# A nanobody against a yeast BolA protein

The starting design was a nanobody that used all three of its CDR loops to sit on a mostly helical face of the BolA protein from Saccharomycetaceae. All structures here were modeled, and every verdict on binding is a prediction drawn from those models, not a measurement.

Target sequence: MRQPLIRNIIRMMSDSVPANKSIEGPIAKAISSKINGNFNELTKFEIYNDSYKHAGHHGMSESDNVTESHFRIELVTDEFKGIPLPKRHRIIFDLLSNEMDKIHALQIKARSQDEEARILAKSK

Starting nanobody: EVQLVESGGGLVQAGESLRLSCAASGSISNILSMGWYRQPPGKQREGVAAIDRAGFTFYAESVKGRFAISKANAKNTVYLQMNSLRPEDTAVYYCKVDLIRSDYWGQGTQVTVSS

Modelled complex:
Amino acid sequence: MRQPLIRNIIRMMSDSVPANKSIEGPIAKAISSKINGNFNELTKFEIYNDSYKHAGHHGMSESDNVTESHFRIELVTDEFKGIPLPKRHRIIFDLLSNEMDKIHALQIKARSQDEEARILAKSK
Amino acid sequence: EVQLVESGGGLVQAGESLRLSCAASGSISNILSMGWYRQPPGKQREGVAAIDRAGFTFYAESVKGRFAISKANAKNTVYLQMNSLRPEDTAVYYCKVDLIRSDYWGQGTQVTVSS
């Protein structure tokens, strides 16, 4: 007979992400859906909920968004080749305009594939 | 290059409806979004509605609930259904197509709403 307690402990550890770090909330899901649906040749997409870093003393009401307030995203697509960084940010902010109304901050890393390759080569 | 063909403007009475259409042709791979702007008499051009690649829609607050944007992907055509028209909706309506590198504007179509 297997050890169900050990399996349950492992499942609990993998399932117990605090809400202010979770990417399973409605805003994180909306961001992910819009990015994945609007870019061709998307070779990388990562999303991070950084709301836990900003919890507490910022003077917002209890009804304000405290669990999905701060995000970082990183995306790589060849559609960005030759496009200046400010325009990449504008494209992404326009796509996410409804979500931007609901959050405090979004940090964006938006690269072409050759830019991503240069960064990876430097870290060797 | 991209060509935009707009149609559907005209003169109508307040409370009536119009449907605008805009068909894109030419080098139209990688369209990011399509939409409509308008320029009322003596005012700056303002956004009205847009639809992105994934089908998410965006509306100016003044038209929410009255206007509906849609697209026919196979035809690269965007439509603006304008219901419950008001004299304040009188403007030249411009189709806009955004590609990642560039954007394109239609010639504009006049919509006039009389009281």

Residues are numbered sequentially along each chain, without an antibody numbering scheme. In the nanobody's CDR2, Asp52, Arg53 and Ala54 all hydrogen-bonded to BolA's Asn38. Arg53 also formed a salt bridge with target Glu79, while Ala54 rested on target Gly37 and Phe56 on target Lys34. Leu32 of CDR1 touched BolA's Ile91. In CDR3, Ile100 and Arg101 leaned on target Ile83, and Ile100 reached Glu79 as well.

## The three loops on the helical face

The first variant made two swaps in the nanobody: Phe56 to Ile, at the contact with target Lys34, and Ile100 to Pro, at the contact with target Glu79 and Ile83. It ranked far lower than the starting design and was set aside. The model could no longer place the nanobody with confidence. Losing the ring or constraining CDR3 with proline could each have been responsible.

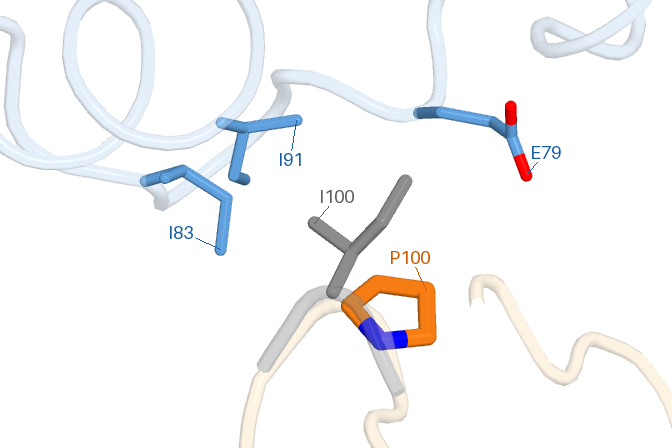
Ile100 to Pro, overlaid on the earlier pose, with the old side chain gray, the new one orange, and target Glu79, Ile83 and Ile91 blue. In every panel, a dashed line is a polar contact in that particular model; a bond that most other predictions lack is treated as absent in the text.

In CDR1, Ser33 had no lasting contact with BolA, and the next swap was Ser33 to Ile. This was predicted to strengthen binding, and the variant became the best design so far. The isoleucine lay against target Leu95, while the neighboring Leu32 traded target Ile91 for Asn38. A larger, nonpolar side chain probably covered hydrophobic surface that serine had left open.

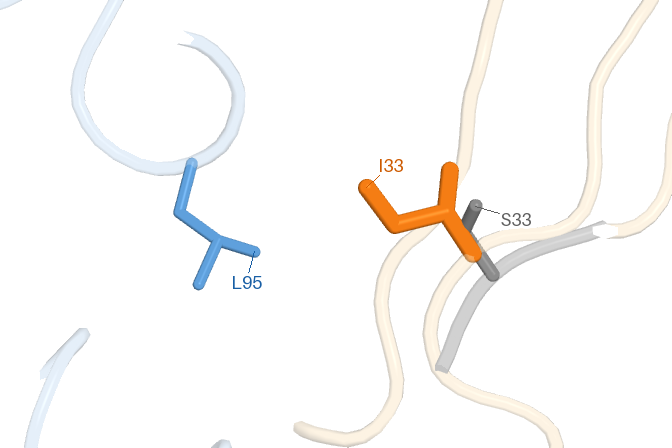
The nanobody's Ser33 to Ile swap beside target Leu95.

Arg101 of CDR3 now touched target Ile83 and hydrogen-bonded to the backbone of target Lys81. With Arg101 to Leu, the nanobody was predicted to bind much more weakly, so arginine stayed. Leucine kept the Ile83 contact but could not make the hydrogen bond, which suggests that this spot suits a polar group at the end of the side chain.

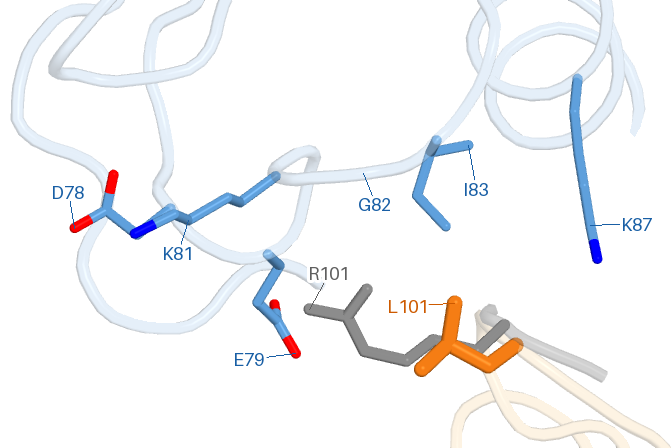
Arg101 to Leu among target Glu79, Lys81, Gly82 and Ile83.

The following variant combined Phe58 to Lys with Leu99 to Thr. Phe58 had rested on target Leu95, whereas Leu99 had no consistent partner. The pair ranked higher, and both swaps were carried forward. Lys58 hydrogen-bonded to target Ser97, and Thr99 only grazed target Lys87. Elsewhere, the nanobody's Asp103 gained a salt bridge to Lys87, its Asp98 came near the like charge of target Asp94, and its Ala54 lost the bond to Asn38. The new polar contacts may have outweighed those costs, though neither swap can be credited alone.

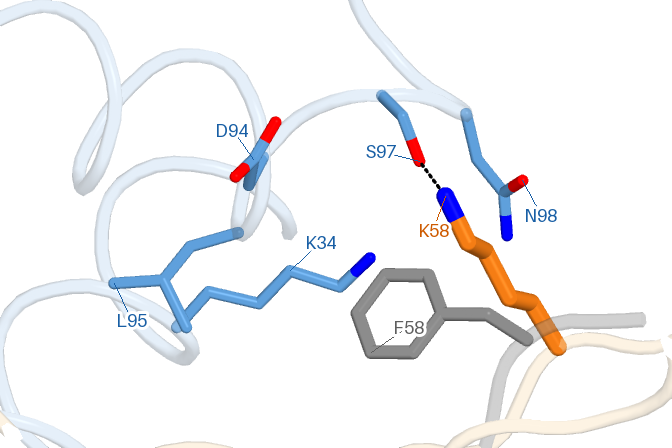
Phe58 to Lys near target Asp94, Leu95, Ser97 and Asn98.

## Around BolA's Asn38, Glu79 and Ile83

Arg53 to Tyr and Ala54 to Gln were tried together in CDR2. Arg53 had lain against target Asn38, sharing backbone-mediated hydrogen bonds with it, and had paired with target Glu79; Ala54 had sat on target Gly37. The variant ranked far below the best design so far. No reliable pose emerged. Removing the salt bridge is one plausible cause, and crowding the close approach to Gly37 is another.

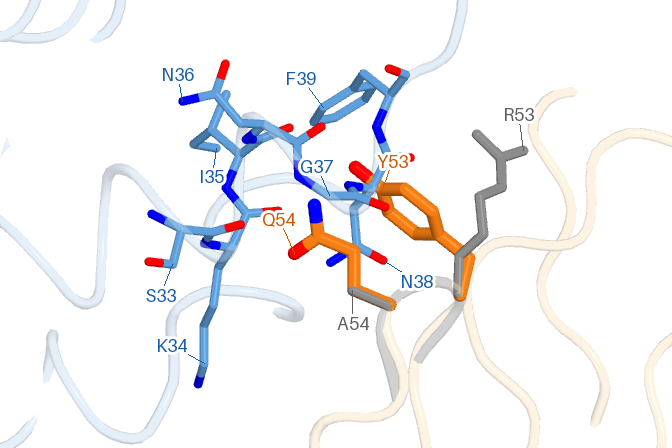
Arg53 to Tyr and Ala54 to Gln, overlaid on the earlier pose near target Lys34, Gly37, Asn38 and Phe39.

Another variant paired Arg53 to Ser with Ile100 to Tyr, replacing the same arginine along with an isoleucine that by now nestled among target Phe39, Glu79, Ile83 and Ile91. The combination was predicted to impair binding severely and was dropped. Again the nanobody's position was uncertain. Serine cannot supply the charge, and tyrosine may be too bulky for that niche, but the two effects could not be separated.

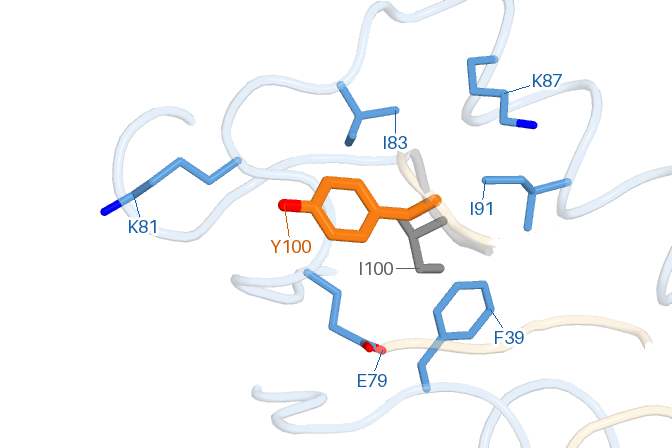
Ile100 to Tyr, overlaid on the earlier pose among target Phe39, Glu79, Ile83 and Ile91.

Next came Asp52 to Gly, together with Ile100 to Leu in that same niche. Asp52 had hydrogen-bonded to target Asn38 and lain against both Asn38 and Leu95. Predicted binding weakened greatly, and neither swap was kept. Glycine hardly reached Asn38, while Leu100 touched target Glu79, Phe80 and Ile83. The nanobody gained a few contacts elsewhere, but its Leu32 came away from Asn38 and Leu95. A looser hold around Asn38 is a reasonable explanation, although the leucine may have contributed.

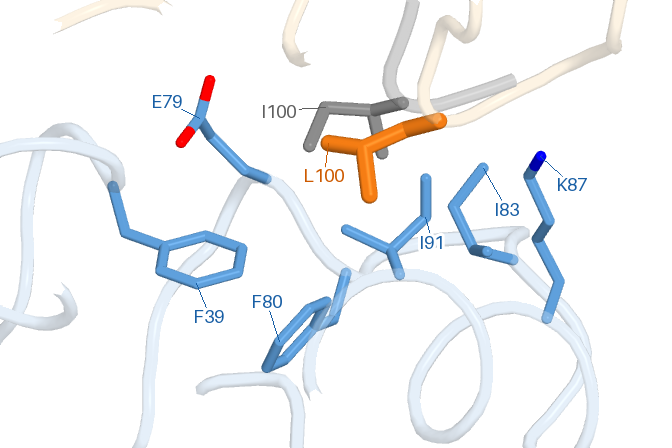
Ile100 to Leu with target Phe39, Glu79, Phe80, Ile83 and Ile91.

Asp52 to Trp was then combined with Asp103 to Trp, replacing the aspartates that bonded to target Asn38 and Lys87, respectively. This variant ranked lower and was not retained. Trp52 spread over target Asn38, Ile91, Asp94 and Leu95 without the hydrogen bond, and Trp103 merely brushed Lys87. The CDR3 backbone picked up bonds to Lys87, while the nanobody's Leu32 and Ile33 both lost Leu95. The broad ring at position 52 may have gained its surface at the expense of CDR1.

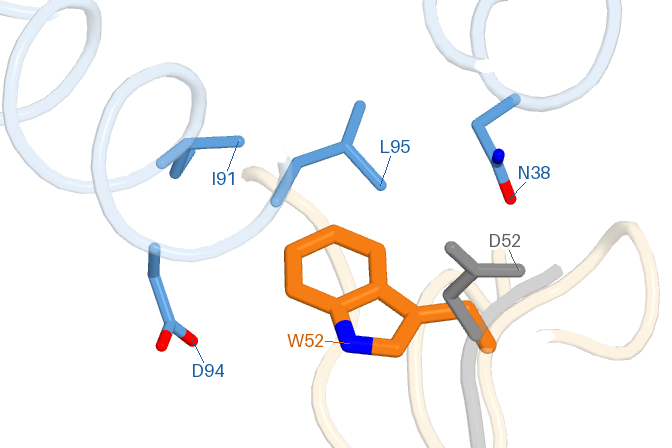
Asp52 to Trp against target Asn38, Ile91, Asp94 and Leu95.

In the best design so far, the nanobody's Arg101 simply leaned on target Ile83. Swapping Arg101 to Gln left predicted binding about the same, and arginine was retained. Glutamine preserved that contact, and the nanobody's Ile33 added one with target Asp94. Set beside the leucine result, this suggests that a long polar side chain suffices without a positive charge, though the two swaps were made in different backgrounds.

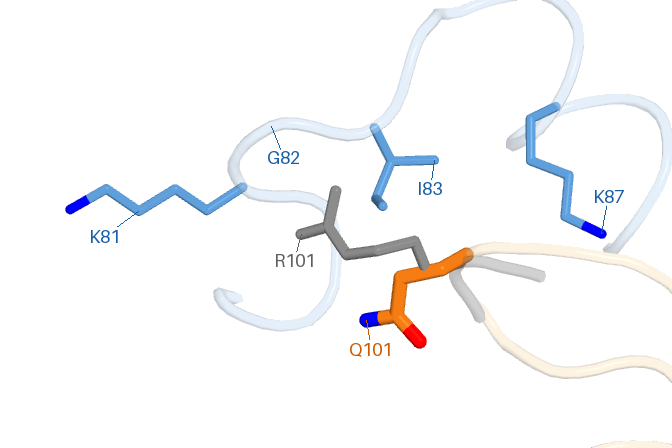
Arg101 to Gln beside target Lys81, Gly82, Ile83 and Lys87.

## Along CDR2

Arg53 to Thr changed only the nanobody residue that linked target Asn38 and Glu79. It was predicted to weaken binding sharply and was discarded. The model found no convincing placement, so replacing this arginine was enough by itself to unsettle the computed complex. Like tyrosine and serine, threonine lacks the long, positively charged side chain that probably anchors the loop to Glu79.

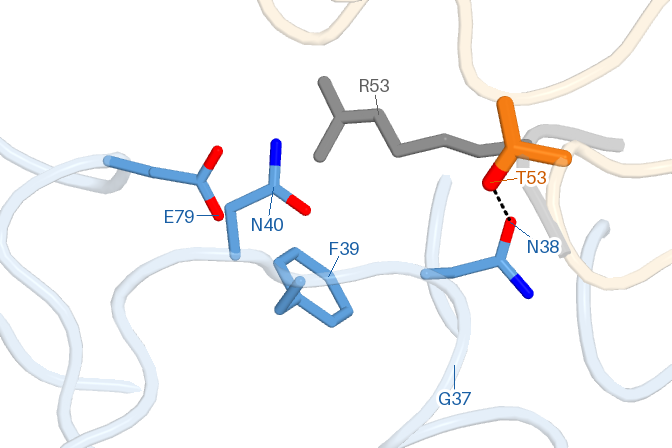
Arg53 to Thr near target Gly37, Asn38, Phe39 and Glu79.

The nanobody's Phe56 lay across BolA's Ser33 and Lys34. The swap of Phe56 to His ranked lower, leaving phenylalanine in place. Histidine stayed against Lys34 and made a hydrogen bond to target Ser33. That bond apparently did not compensate for having a smaller, more polar ring against the lysine.

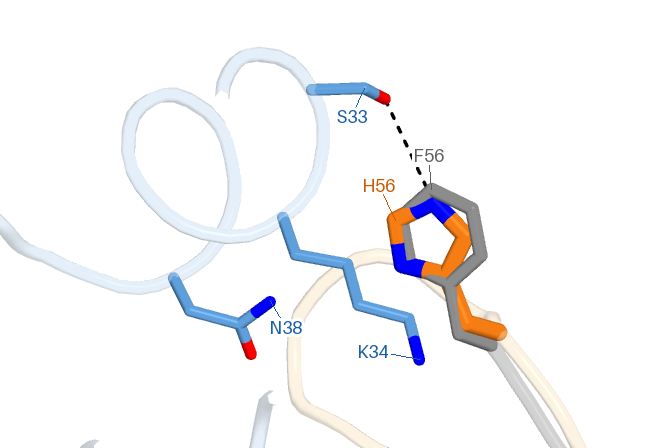
Phe56 to His beside target Ser33, Lys34 and Asn38.

Asp52 to Val was a single swap at the residue that bonded to target Asn38 and touched target Leu95. The variant was predicted to bind far more weakly and went no further. It yielded no trustworthy pose from which to read contacts. Valine is close to aspartate in size, but its branched side chain cannot hydrogen-bond, which points to the polar link with Asn38 as the likely loss.

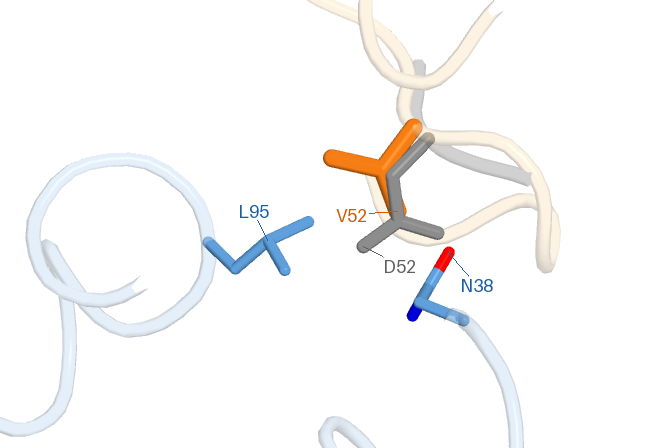
Asp52 to Val with target Asn38 and Leu95.

Phe56 to Leu put an aliphatic side chain where the ring had covered target Ser33 and Lys34. It ranked far lower, and phenylalanine again stayed. Leucine held on to Lys34 alone. The nanobody's Leu32 and Asp52 lost target Leu95, although its Ile33 gained target Asp94 and its Lys58 gained target Asn98. Since histidine had cost less, a flat aromatic shape seems to matter more here than hydrophobicity alone.

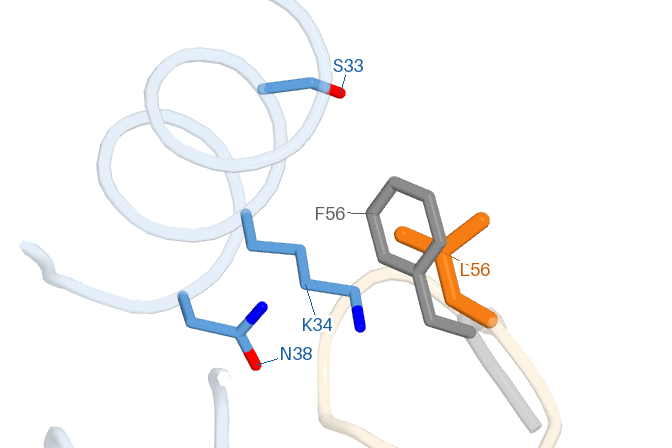
Phe56 to Leu near target Ser33, Lys34 and Asn38.

Further along the loop, Lys58 to His replaced the hydrogen-bond partner of target Ser97. The ranking was essentially unchanged, so lysine remained. Histidine touched target Ser97 and Asn98 and hydrogen-bonded to the latter, as did the backbone of the nanobody's Thr57. Its Ala54 also regained the bond to target Asn38. Either side chain seems able to serve this polar patch, and the extra contacts brought no evident benefit.

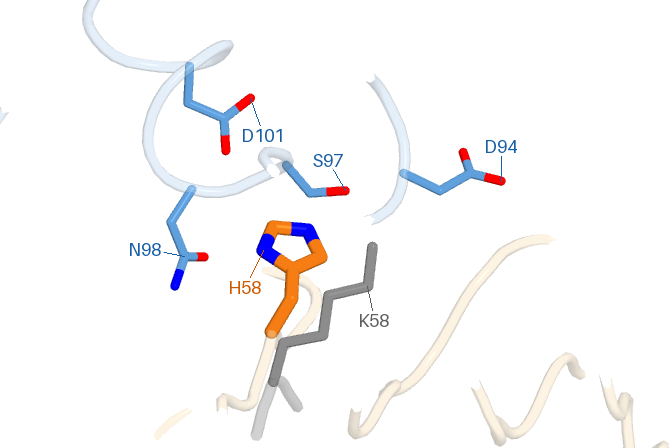
Lys58 to His beside target Asp94, Ser97 and Asn98.

## The surface around BolA's Ile91 and Leu95

Leu32 of CDR1 sat among target Asn38, Ile91 and Leu95. Changing Leu32 to Phe was predicted to improve binding, making this the best design so far. The ring touched Asn38 and Ile91 and reached target Phe39 in place of Leu95. The nanobody's Ile33 gained target Asp94, its Ile100 gained target Phe80, and its Thr99 backbone bonded to target Arg90, while its Asp103 lost the salt bridge to Lys87. The larger ring probably filled this hydrophobic patch better and let the neighboring residues settle.

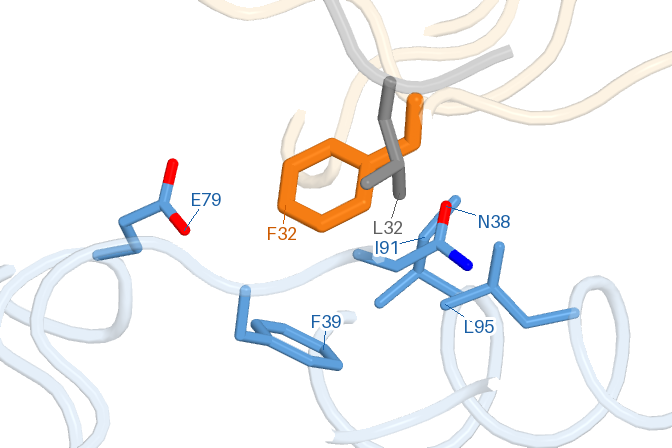
Leu32 to Phe among target Asn38, Phe39, Ile91 and Leu95.

With Phe32 in place, Asp52 to Tyr replaced the aspartate that still bonded to target Asn38 and touched target Leu95. The nanobody was predicted to bind more weakly, and the swap was not kept. The pose shifted, with tyrosine resting on Leu95 and hydrogen-bonding to target Asp94 instead. Despite some new contacts, the nanobody's Ile33 lost Asp94 and Leu95, and its Arg53 no longer lay against Asn38. As with tryptophan, a large ring seemed to compensate only partly while displacing its neighbors.

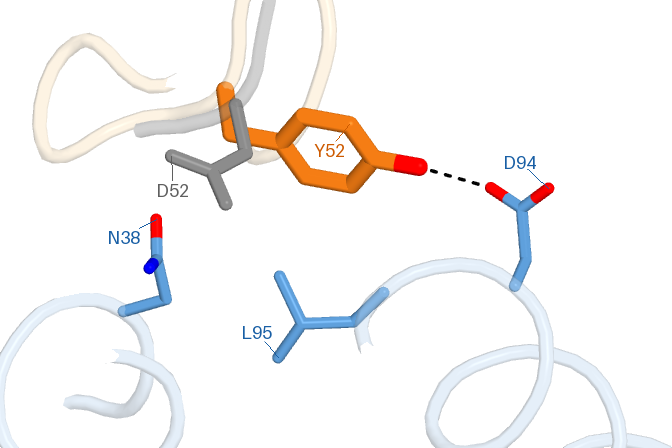
Asp52 to Tyr with target Asn38, Asp94 and Leu95.

## The CDR3 edge near BolA's Arg90

The nanobody's Ser102 made only glancing contact with target Arg90. Ser102 to Thr ranked about level with the best design so far and was not adopted. Threonine had no persistent contact with BolA, the nanobody's Thr99 lost its backbone bond to Arg90, and its Phe32 left target Asn38. Those contacts may have contributed little.

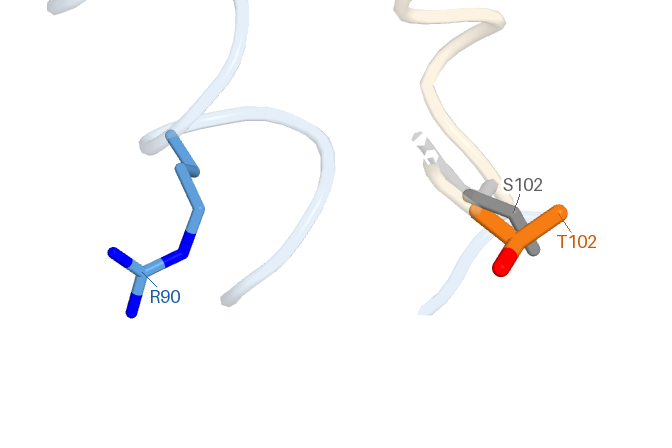
Ser102 to Thr near target Arg90.

Ser102 to Gly removed the side chain that skimmed target Arg90. Predicted binding hardly changed, and serine stayed. Glycine found no regular partner, the Thr99 bond disappeared again, and the nanobody's Lys58 and Ile100 lost their packing against target Ser97 and Glu79, respectively. Both results fit a position at the rim of the interface that tolerates different small residues.

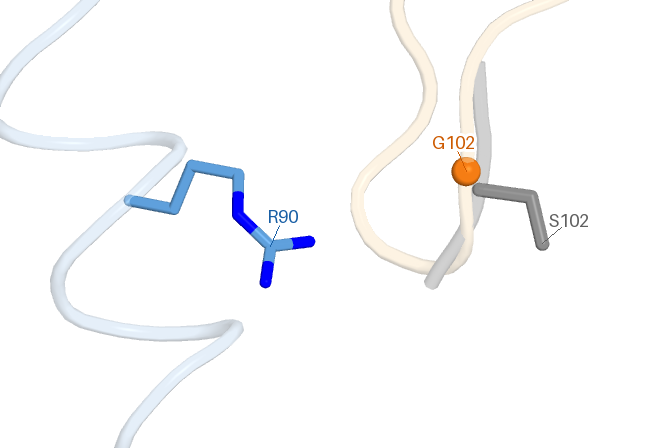
Ser102 to Gly near target Arg90.

## The interface as a whole

The best design overall carried Leu32 to Phe, Ser33 to Ile, Phe58 to Lys and Leu99 to Thr. It ranked far higher than the starting nanobody, and its interface was modeled with confidence.

Final nanobody: EVQLVESGGGLVQAGESLRLSCAASGSISNIFIMGWYRQPPGKQREGVAAIDRAGFTKYAESVKGRFAISKANAKNTVYLQMNSLRPEDTAVYYCKVDTIRSDYWGQGTQVTVSS

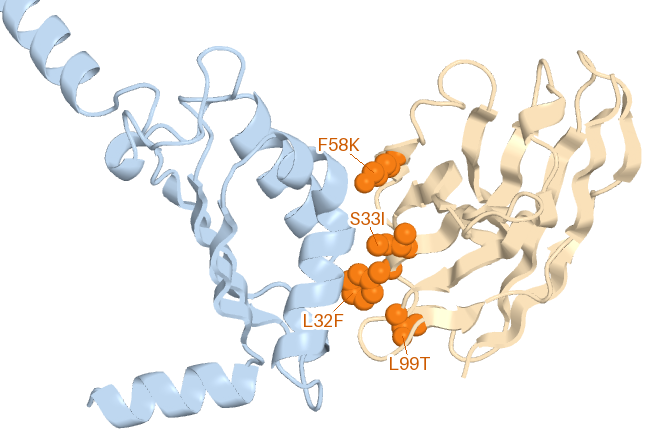
The final complex, with BolA pale blue, the nanobody pale orange, and the side chains that differ from the start as orange spheres.

The predictions favor a binder that combines a polar grip on BolA's Asn38 with hydrophobic cover beside it. The grip comes from CDR2, where Asp52 hydrogen-bonds to Asn38 and Arg53 holds the same residue while pairing with target Glu79. The cover comes from CDR1, with phenylalanine at position 32 against target Phe39 and Ile91, and isoleucine at 33 against target Ile91, Asp94 and Leu95.

Around that core, the models prefer phenylalanine at binder position 56, over target Ser33 and Lys34. They accept lysine or histidine at 58 near target Ser97, arginine or glutamine at 101 on target Ile83, and a choice of small residues at 102. The binder's Ile100 fills the niche by target Phe80, Ile83 and Ile91, and its Ala54 fits against target Gly37. Both look worth keeping, although neither was changed alone.

The predictions argue against replacing the binder's Asp52 or Arg53, and against leucine at 56 or 101. They also disfavor large rings at 52, which made contacts of their own but gave up the hydrogen bond to Asn38 and came with a loss of CDR1 packing.